Substitutions in a minibinder against a predicted metal-binding protein from Chthonomonadaceae

The target was a predicted metal-binding, possibly nucleic acid-binding protein from Chthonomonadaceae, and the sequence used may be one domain of it. The modelled site took in a central helix, neighbouring strands and loops, and a partly helical stretch near the C-terminus.

Target sequence: MRLDISEIIREPGKSAHYTVHEPPLVDEDIECTDDIIGQLDFINTGDALLLRGSCDTCVMLPCSRCCTYYQQPVSLVIEEQFELRAISTGPRSLPHIVVVEEDESPIAGKLFDGNVFDLTEMLRQYILLNQPTQPLPPQHKDLCSLCHRRPEEALAELRSEQDIEPSGHPAFARLRELLEEQP

The starting design was a 70-residue minibinder with four helices: GLREIILEAILNRIALSPEYQKNRKRVYKFIMDIQDSIDMSKYENSEHKAKRLYRKILRSVKKKLVKLLR

Predicted structure:
């Protein structure tokens, strides 16, 4: 789904609320099994466009120990901020407002095409971000029915083989604190 | 600087991934290659831009890990 946001970005103080109810996303990287359901607000503060919302879905992931697929619930917390900029296309043209998005080649995934917001692309990006890096079926209350191990045993095995830069360094603590306010 | 902060944050976030543990050098190189293609100075003075950059790189890394798992 793509949303025309022209009215929102033209008027400082304008906001809009959208109820998100999208069909399951299925592509080479994601296999949703449920509709994507939630809400999204657009807020024009004058200098910025804020996106605030939450969505829920389920994805199929392979168990990190036995590779058998299981359903993993995923909750999305959406928090984005984009600069709004007035631009002139010529000496006789009135300025118009655009959403500024950084170009990060080779990192694709722009959310705006002019005044059109790509909701499907945002949902894809947030689902990928919110997938666990070590997928395990229901953790604390059951042994994994697929590999018969507790998550704590799996974690202990991985930690004993770690030989990269020390985790918990003060510089990491500052950035981690900063980023955990958002993810 | 920001480059090292993002690298270390990503590595800590994925430290327990079996596919990362099996492929440490390849994943490290993948992150470094992404960062080498980016003008980091665009992000150093804006917290929200730095957070968005971190999220974009982390998404690319998670996508890579899923492909290694399969």
């Amino acid at each position: 789904m793509r949303l025309d946001i022209s009215e929102i970005i033209r008027e400082p103080g304008k906001s809009a609320h959208y109820t998100v109810h999208e069909p399951p996303l299925v592509d080479e990287d994601i296999e949703c099994t449920d509709d994507i359901i939630g809400q999204l607000d657009f807020i024009n503060t004058g200098d910025a466009l804020l996106l605030r919302g939450s969505c829920d879905t389920c994805v199929m992931l392979p168990c990190s120990r036995c590779c058998t697929y299981y359903q993993q619930p995923v909750s999305l917390v959406i928090e984005e901020q984009f600069e709004l900029r007035a631009i002139s296309t010529g000496p006789r043209s009135l300025p118009h407002i655009v959403v500024v998005e950084e170009d990060e080649s080779p990192i694709a995934g722009k959310l705006f095409d002019g005044n059109v917001f790509d909701l499907t692309e945002m949902l894809r990006q947030y689902i990928l971000l919110n997938q666990p890096t070590q997928p395990l079926p229901p953790q604390h209350k059951d042994l994994c029915s697929l590999c018969h191990r507790r998550p704590e045993e799996a974690l202990a095995e991985l930690r004993s083989e770690q030989d990269i830069e020390p985790s918990g360094h003060p510089a990491f603590a500052r950035l981690r604190e900063l980023l955990e306010e958002q993810p | 600087g920001l480059r090292e902060i993002i690298l270390e944050a990503i590595l800590n976030r994925i430290a327990l991934s079996p596919e990362y543990q099996k492929n440490r050098k390849r994943v490290y190189k993948f992150i470094m290659d992404i960062q080498d293609s980016i003008d980091m100075s665009k992000y150093e003075n804006s917290e929200h831009k730095a957070k968005r950059l971190y999220r974009k790189i982390l998404r690319s890394v998670k996508k890579k890990l899923v492909k290694l798992l399969r």

All structures and effects on binding described here were computed by a structure prediction model, and none was measured in a laboratory. Each variant was made from the best design so far and compared with it.

1. Leucine in place of Glu4, in the binder's first helix, was predicted to impair binding. The glutamate had made no consistent contact with the target, yet the variant could not be placed on the target with confidence. The contacts did not explain the loss, and Glu4 was kept.

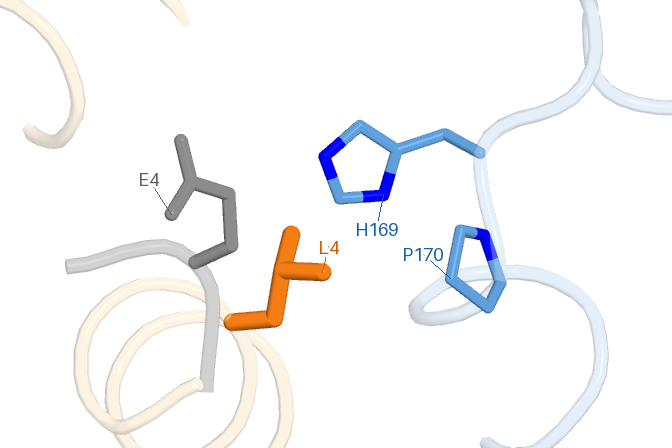
Leucine (orange) in place of binder Glu4 (gray), with target residues His169 and Pro170 in blue. The close-ups each come from a single predicted structure, whose polar contacts are dashed; the discussion ignores those that don't recur across predictions.

2. Tyrosine in place of Arg55, in the fourth helix, was expected to give a weaker binder. The arginine had formed a salt bridge with target Glu80 while lying against target Leu129, and without it no reliable binding arrangement emerged. Tyrosine can cover a leucine but has no positive charge to offer a glutamate, so the missing salt bridge was a likely cause.

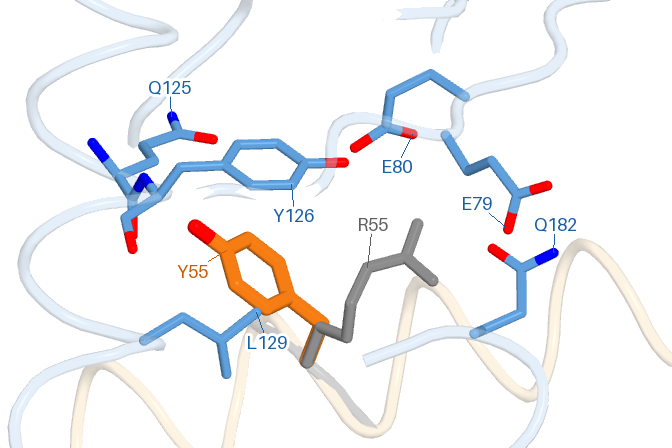
Tyrosine in place of Arg55, laid onto the earlier design's pose, with target Glu79, Glu80, Gln125, Tyr126 and Leu129.

3. Tyrosine in place of Glu47 together with arginine in place of Leu69, both in the fourth helix, was predicted to improve binding greatly. Glu47 had lacked a steady partner, whereas the tyrosine rested against target Leu175, Arg176 and Leu179, whose nonpolar portions can suit an aromatic ring. Arg69 touched target Pro62 as the leucine had, and binder Lys62 gained a contact with target Leu128. Because the substitutions came together, neither could be credited alone. Both were carried forward.

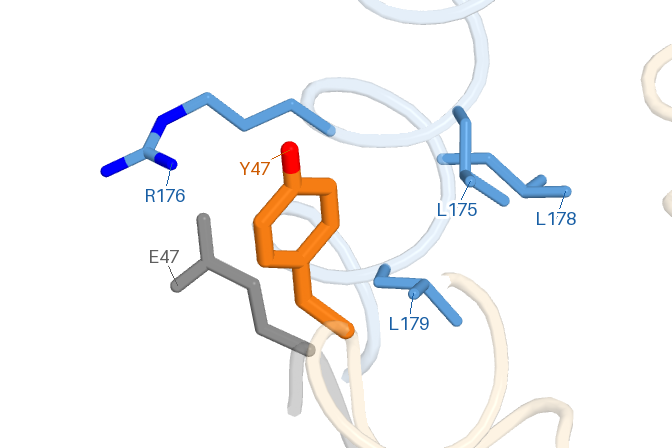
Tyrosine in place of Glu47, with target Leu175, Arg176, Leu178 and Leu179.

4. Serine in place of His48, in the fourth helix, was predicted to weaken binding sharply. The histidine had both leaned on target Gln81 and hydrogen-bonded to it, and the variant had no dependable placement. Serine can also form hydrogen bonds, but it was probably too short to reach the glutamine or replace the surface of the ring.

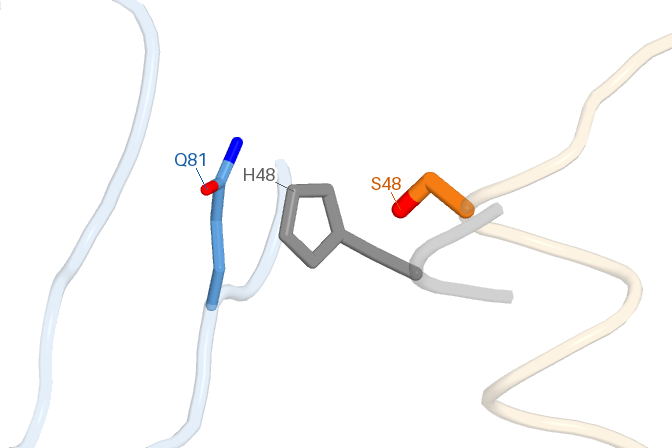
Serine in place of His48, with target Gln81.

5. With aspartate in place of Leu16, in the loop after the first helix, the design was expected to be a stronger binder. The leucine had only touched target Gln134, while the aspartate kept that contact and added a hydrogen bond to target Thr133. A small hydrogen-bond acceptor appeared to suit this polar target loop. The binder also shifted: its Lys62 gained a hydrogen bond to the backbone of target Leu128 and left Thr133, and its Glu8 lost a salt bridge with target Arg174. Asp16 was carried forward alongside Tyr47 and Arg69.

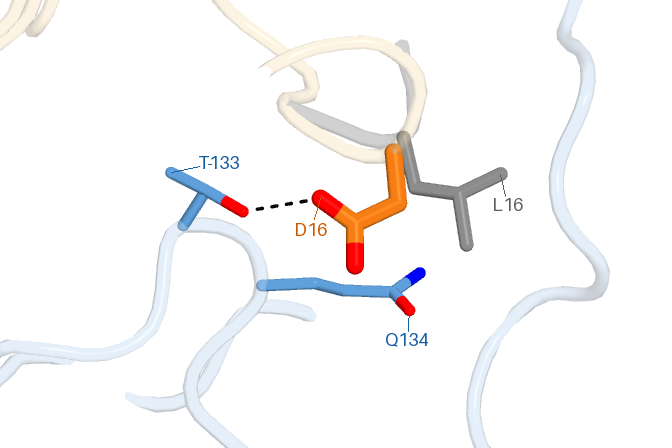
Aspartate in place of Leu16, with the old binder laid onto the new pose beside target Thr133 and Gln134.

6. Serine in place of Pro18, in the second helix, was expected to hurt binding. The proline had only grazed target Ser64 and Thr133, and the serine formed a backbone hydrogen bond to target Gln134. As the binder moved, its Lys62 and Lys63 lost their packing against target Leu128, and Lys62 also lost its packing against Leu129. Lys63 gained a salt bridge with target Asp29 but came near the like charge of target Arg124. The rigidity of proline may have helped hold the binder over the two leucines.

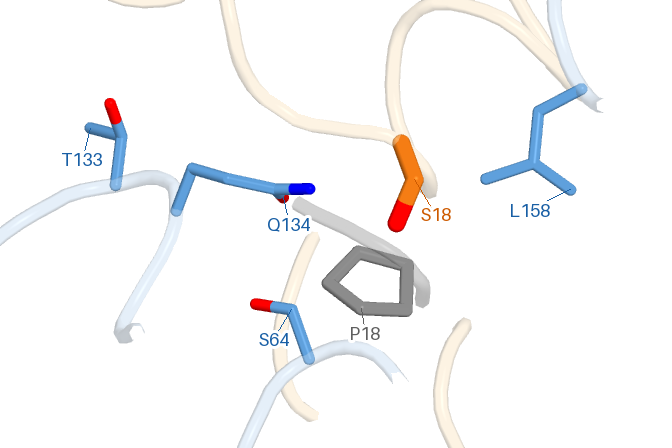
Serine in place of Pro18, with target Ser64, Thr133, Gln134 and Leu158.

7. Valine in place of Tyr54, in the fourth helix, was predicted to impair binding. Both side chains met target Leu179, but binder Lys42 lost its salt bridge with target Glu104, and binder Lys62 lost its hydrogen bond to the backbone of target Leu128. Valine is smaller and branches close to the backbone, so it may have supported the helix less well against the target.

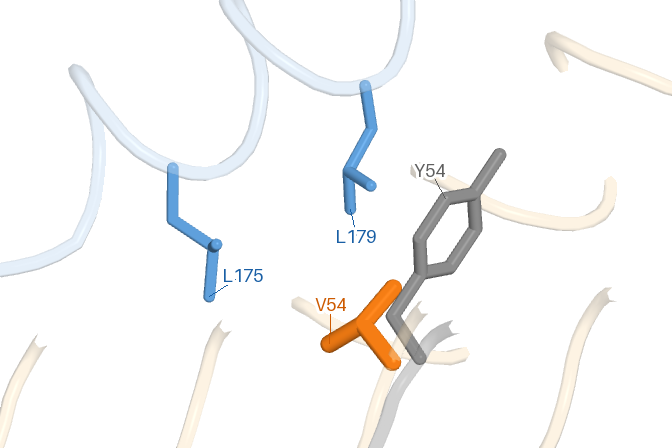
Valine in place of Tyr54, with target Leu175 and Leu179.

8. Glutamate in place of Arg13, in the first helix, was predicted to leave binding about the same. The arginine had hydrogen-bonded to the backbone of target Leu129, whereas the glutamate, in a shifted pose, made a backbone hydrogen bond to target Thr133. Binder Tyr47 gained contact with target Leu179, and binder Lys62 lost its bond to the backbone of target Leu128. The gains and losses seemed to cancel, and Arg13 stayed.

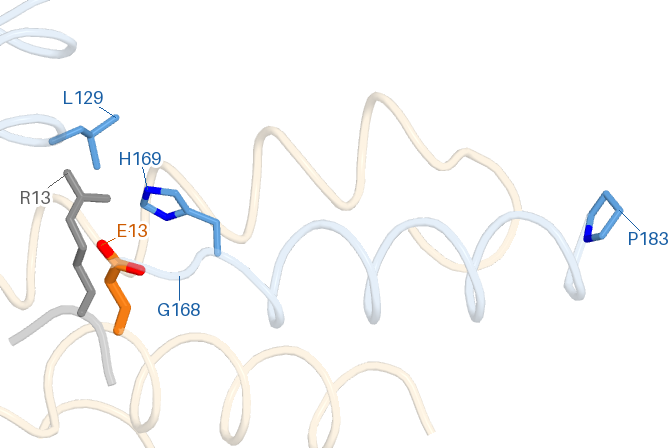
Glutamate in place of Arg13, with target Leu129, Gly168, His169 and Pro183.

9. Aspartate in place of Ser17, in the loop after the first helix, was expected to give a much weaker binder. The new residue still touched target Thr133, but the binder moved and its Asp16 lost contact with target Gln134. New contacts with target Phe172, Arg174 and Leu175 did not compensate. A larger side chain, bringing a second negative charge next to Asp16, may have disturbed the loop, although the contacts did not account for so large an effect.

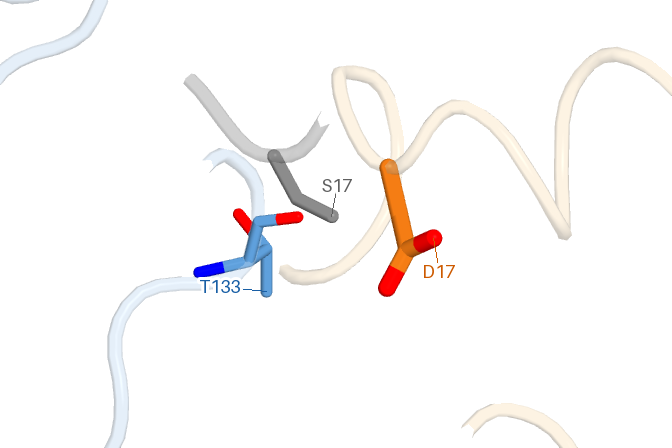
Aspartate in place of Ser17, with target Thr133.

10. Leucine in place of Ser17, combined with tyrosine in place of Lys67 in the fourth helix, was predicted to impair binding severely. The serine had sat against target Thr133, and the lysine had just brushed target Glu28. The variant's position on the target was too uncertain for new contacts to be read. Limited room at position 17 would fit both this result and the aspartate result, but the substitution at 67 could also have been responsible.

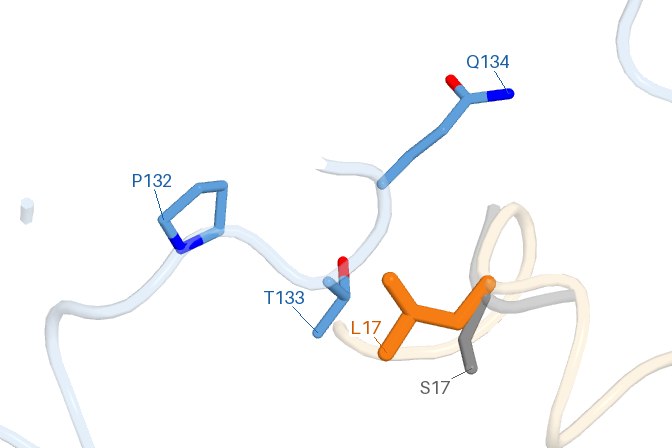
Leucine in place of Ser17, laid onto the earlier design's pose, with target Pro132, Thr133 and Gln134.

11. Lysine in place of Asp16, in the binder's first loop, was predicted to weaken binding. The lysine kept the contact with target Gln134, but the hydrogen bond to target Thr133 disappeared and the pose changed. Leucine and lysine both lacked that bond and both ranked below aspartate, which suggested that the position favored a short acceptor and that polarity alone was not enough.

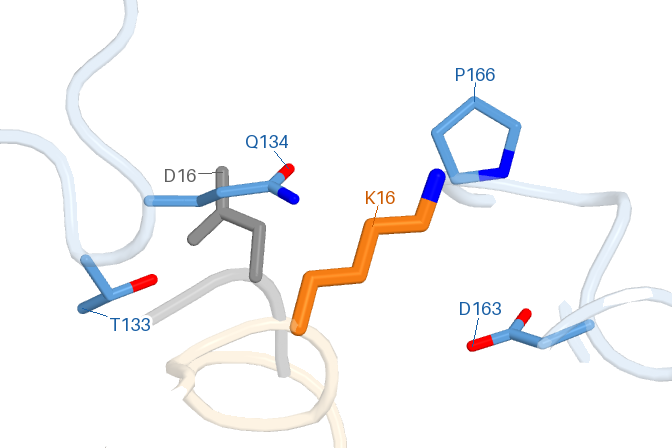
Lysine in place of Asp16, with target Thr133, Gln134, Asp163 and Pro166.

12. Valine in place of Arg55, in the fourth helix, was expected to hurt binding greatly. In the best design so far, the arginine had paired with target Glu80, hydrogen-bonded to Tyr126 and the backbone of Glu79, and lain along Leu129. Valine merely touched target Gln125 and Leu129. The binder shifted and traded salt bridges, gaining them at its Lys49 and Arg59 while losing one each at Lys51 and Arg52. Taken with the tyrosine variant, this implied that nonpolar contact could not replace the reach, charge and hydrogen bonds of arginine.

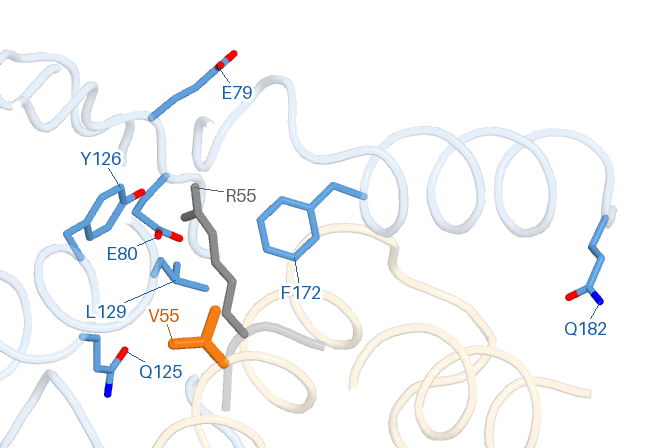
Valine in place of Arg55, with target Glu79, Glu80, Gln125, Tyr126 and Leu129.

13. With glutamate in place of Lys51 and histidine in place of Lys63, both in the fourth helix, the design was expected to be a far weaker binder. Lys51 had formed a salt bridge with target Glu79 and touched Gln182, while Lys63 had rested against target Asp29 and Leu128. No trustworthy arrangement was found for the variant. Repulsion between the new glutamate and the target's acidic strand was plausible, but the two substitutions were not tested separately.

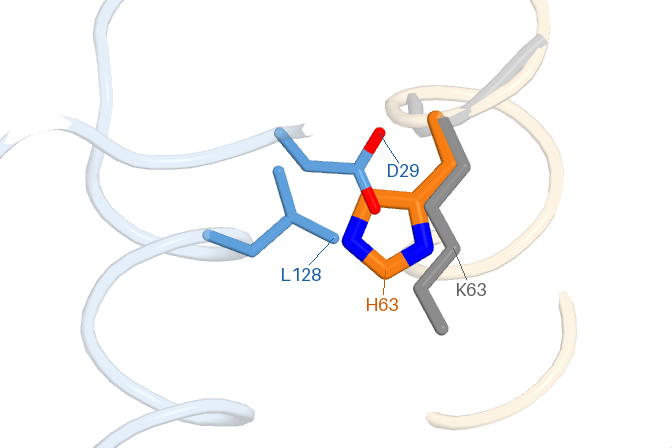
Histidine in place of Lys63, laid onto the earlier design's pose, with target Asp29 and Leu128.

14. Glutamate in place of Tyr47, restoring the starting residue in the fourth helix, was predicted to leave binding essentially unchanged. The tyrosine had by then been touching target Leu178, and the glutamate instead lay against target Arg176 and formed a salt bridge with it. The repositioned binder gained contacts with target Ala171, Phe172 and Arg174 but lost polar bonds to Glu79 and Gln81. The ring therefore seemed dispensable in a design that already held Asp16 and Arg69, although Tyr47 was retained.

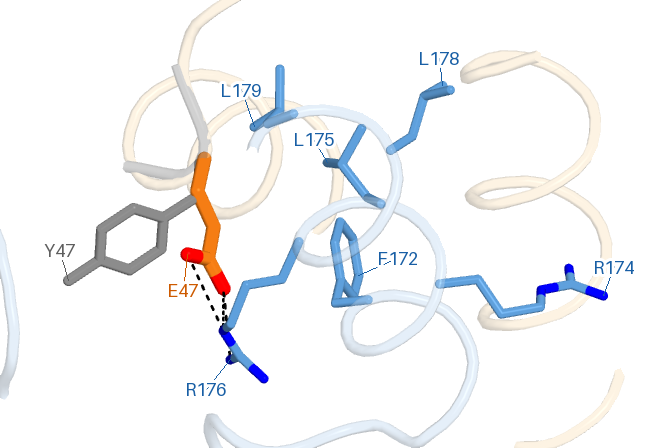
Glutamate in place of Tyr47, with target Phe172, Arg174, Leu175, Arg176, Leu178 and Leu179.

15. Tyrosine in place of Arg59, in the fourth helix, was predicted to strengthen binding greatly. The arginine had lain across target Gln125, Leu128 and Leu129, with hydrogen bonds to Gln125 and the backbone of Ala108. The tyrosine gave up those bonds and fitted against all four residues. A broad, uncharged ring probably suited this largely nonpolar patch better than a charged side chain did. The pose also adjusted, bringing binder Tyr47 onto target Arg176 and Leu179, and binder Tyr54 onto target Phe172. Tyr59 was kept.

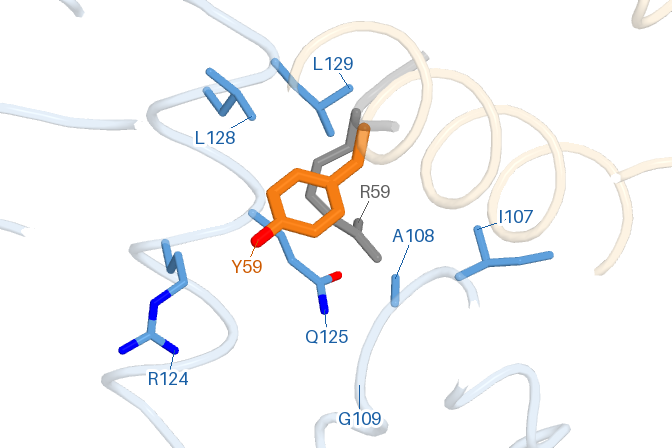
Tyrosine in place of Arg59, with target Ile107, Ala108, Gly109, Arg124, Gln125, Leu128 and Leu129.

The best design overall differed from the start by Asp16, Tyr47, Tyr59 and Arg69. It was expected to be a much stronger binder than the starting design, and its interface was modelled with confidence.

Final sequence: GLREIILEAILNRIADSPEYQKNRKRVYKFIMDIQDSIDMSKYENSYHKAKRLYRKILYSVKKKLVKLRR

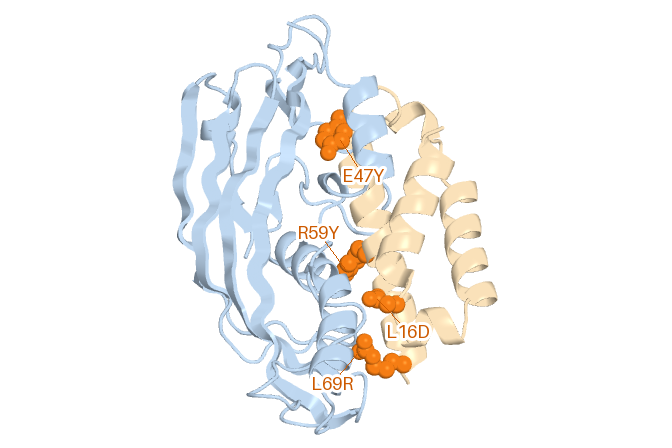
The whole final complex, with the target in pale blue, the binder in pale orange and the side chains that differ from the start as orange spheres.

The predictions favored a binder whose fourth helix carried most of the interface and matched two kinds of target surface. Facing the acidic strand from target Glu79 to Gln81, they favored a long, positive arginine at binder position 55 and a hydrogen-bonding histidine at 48, with Arg52 also pairing with target Glu80. Over target Ala108, Leu128 and Leu129, they favored an aromatic ring at binder position 59, flanked by Leu58, Lys62 and Lys63. Toward the target's C-terminal stretch, tyrosine was preferred to valine at binder position 54, while 47 accepted tyrosine or glutamate. Beside target Thr133 and Gln134, the preferred binder residues were a short acceptor at 16, a small serine at 17 and proline at 18.

The predictions argued against replacing binder Arg55 with an uncharged residue, shortening His48 or Tyr54, and putting leucine or lysine at 16, aspartate at 17, serine at 18 or leucine at 4. A negative charge at 51 and a bulky side chain at 17 also looked risky, although each was tested only alongside another substitution.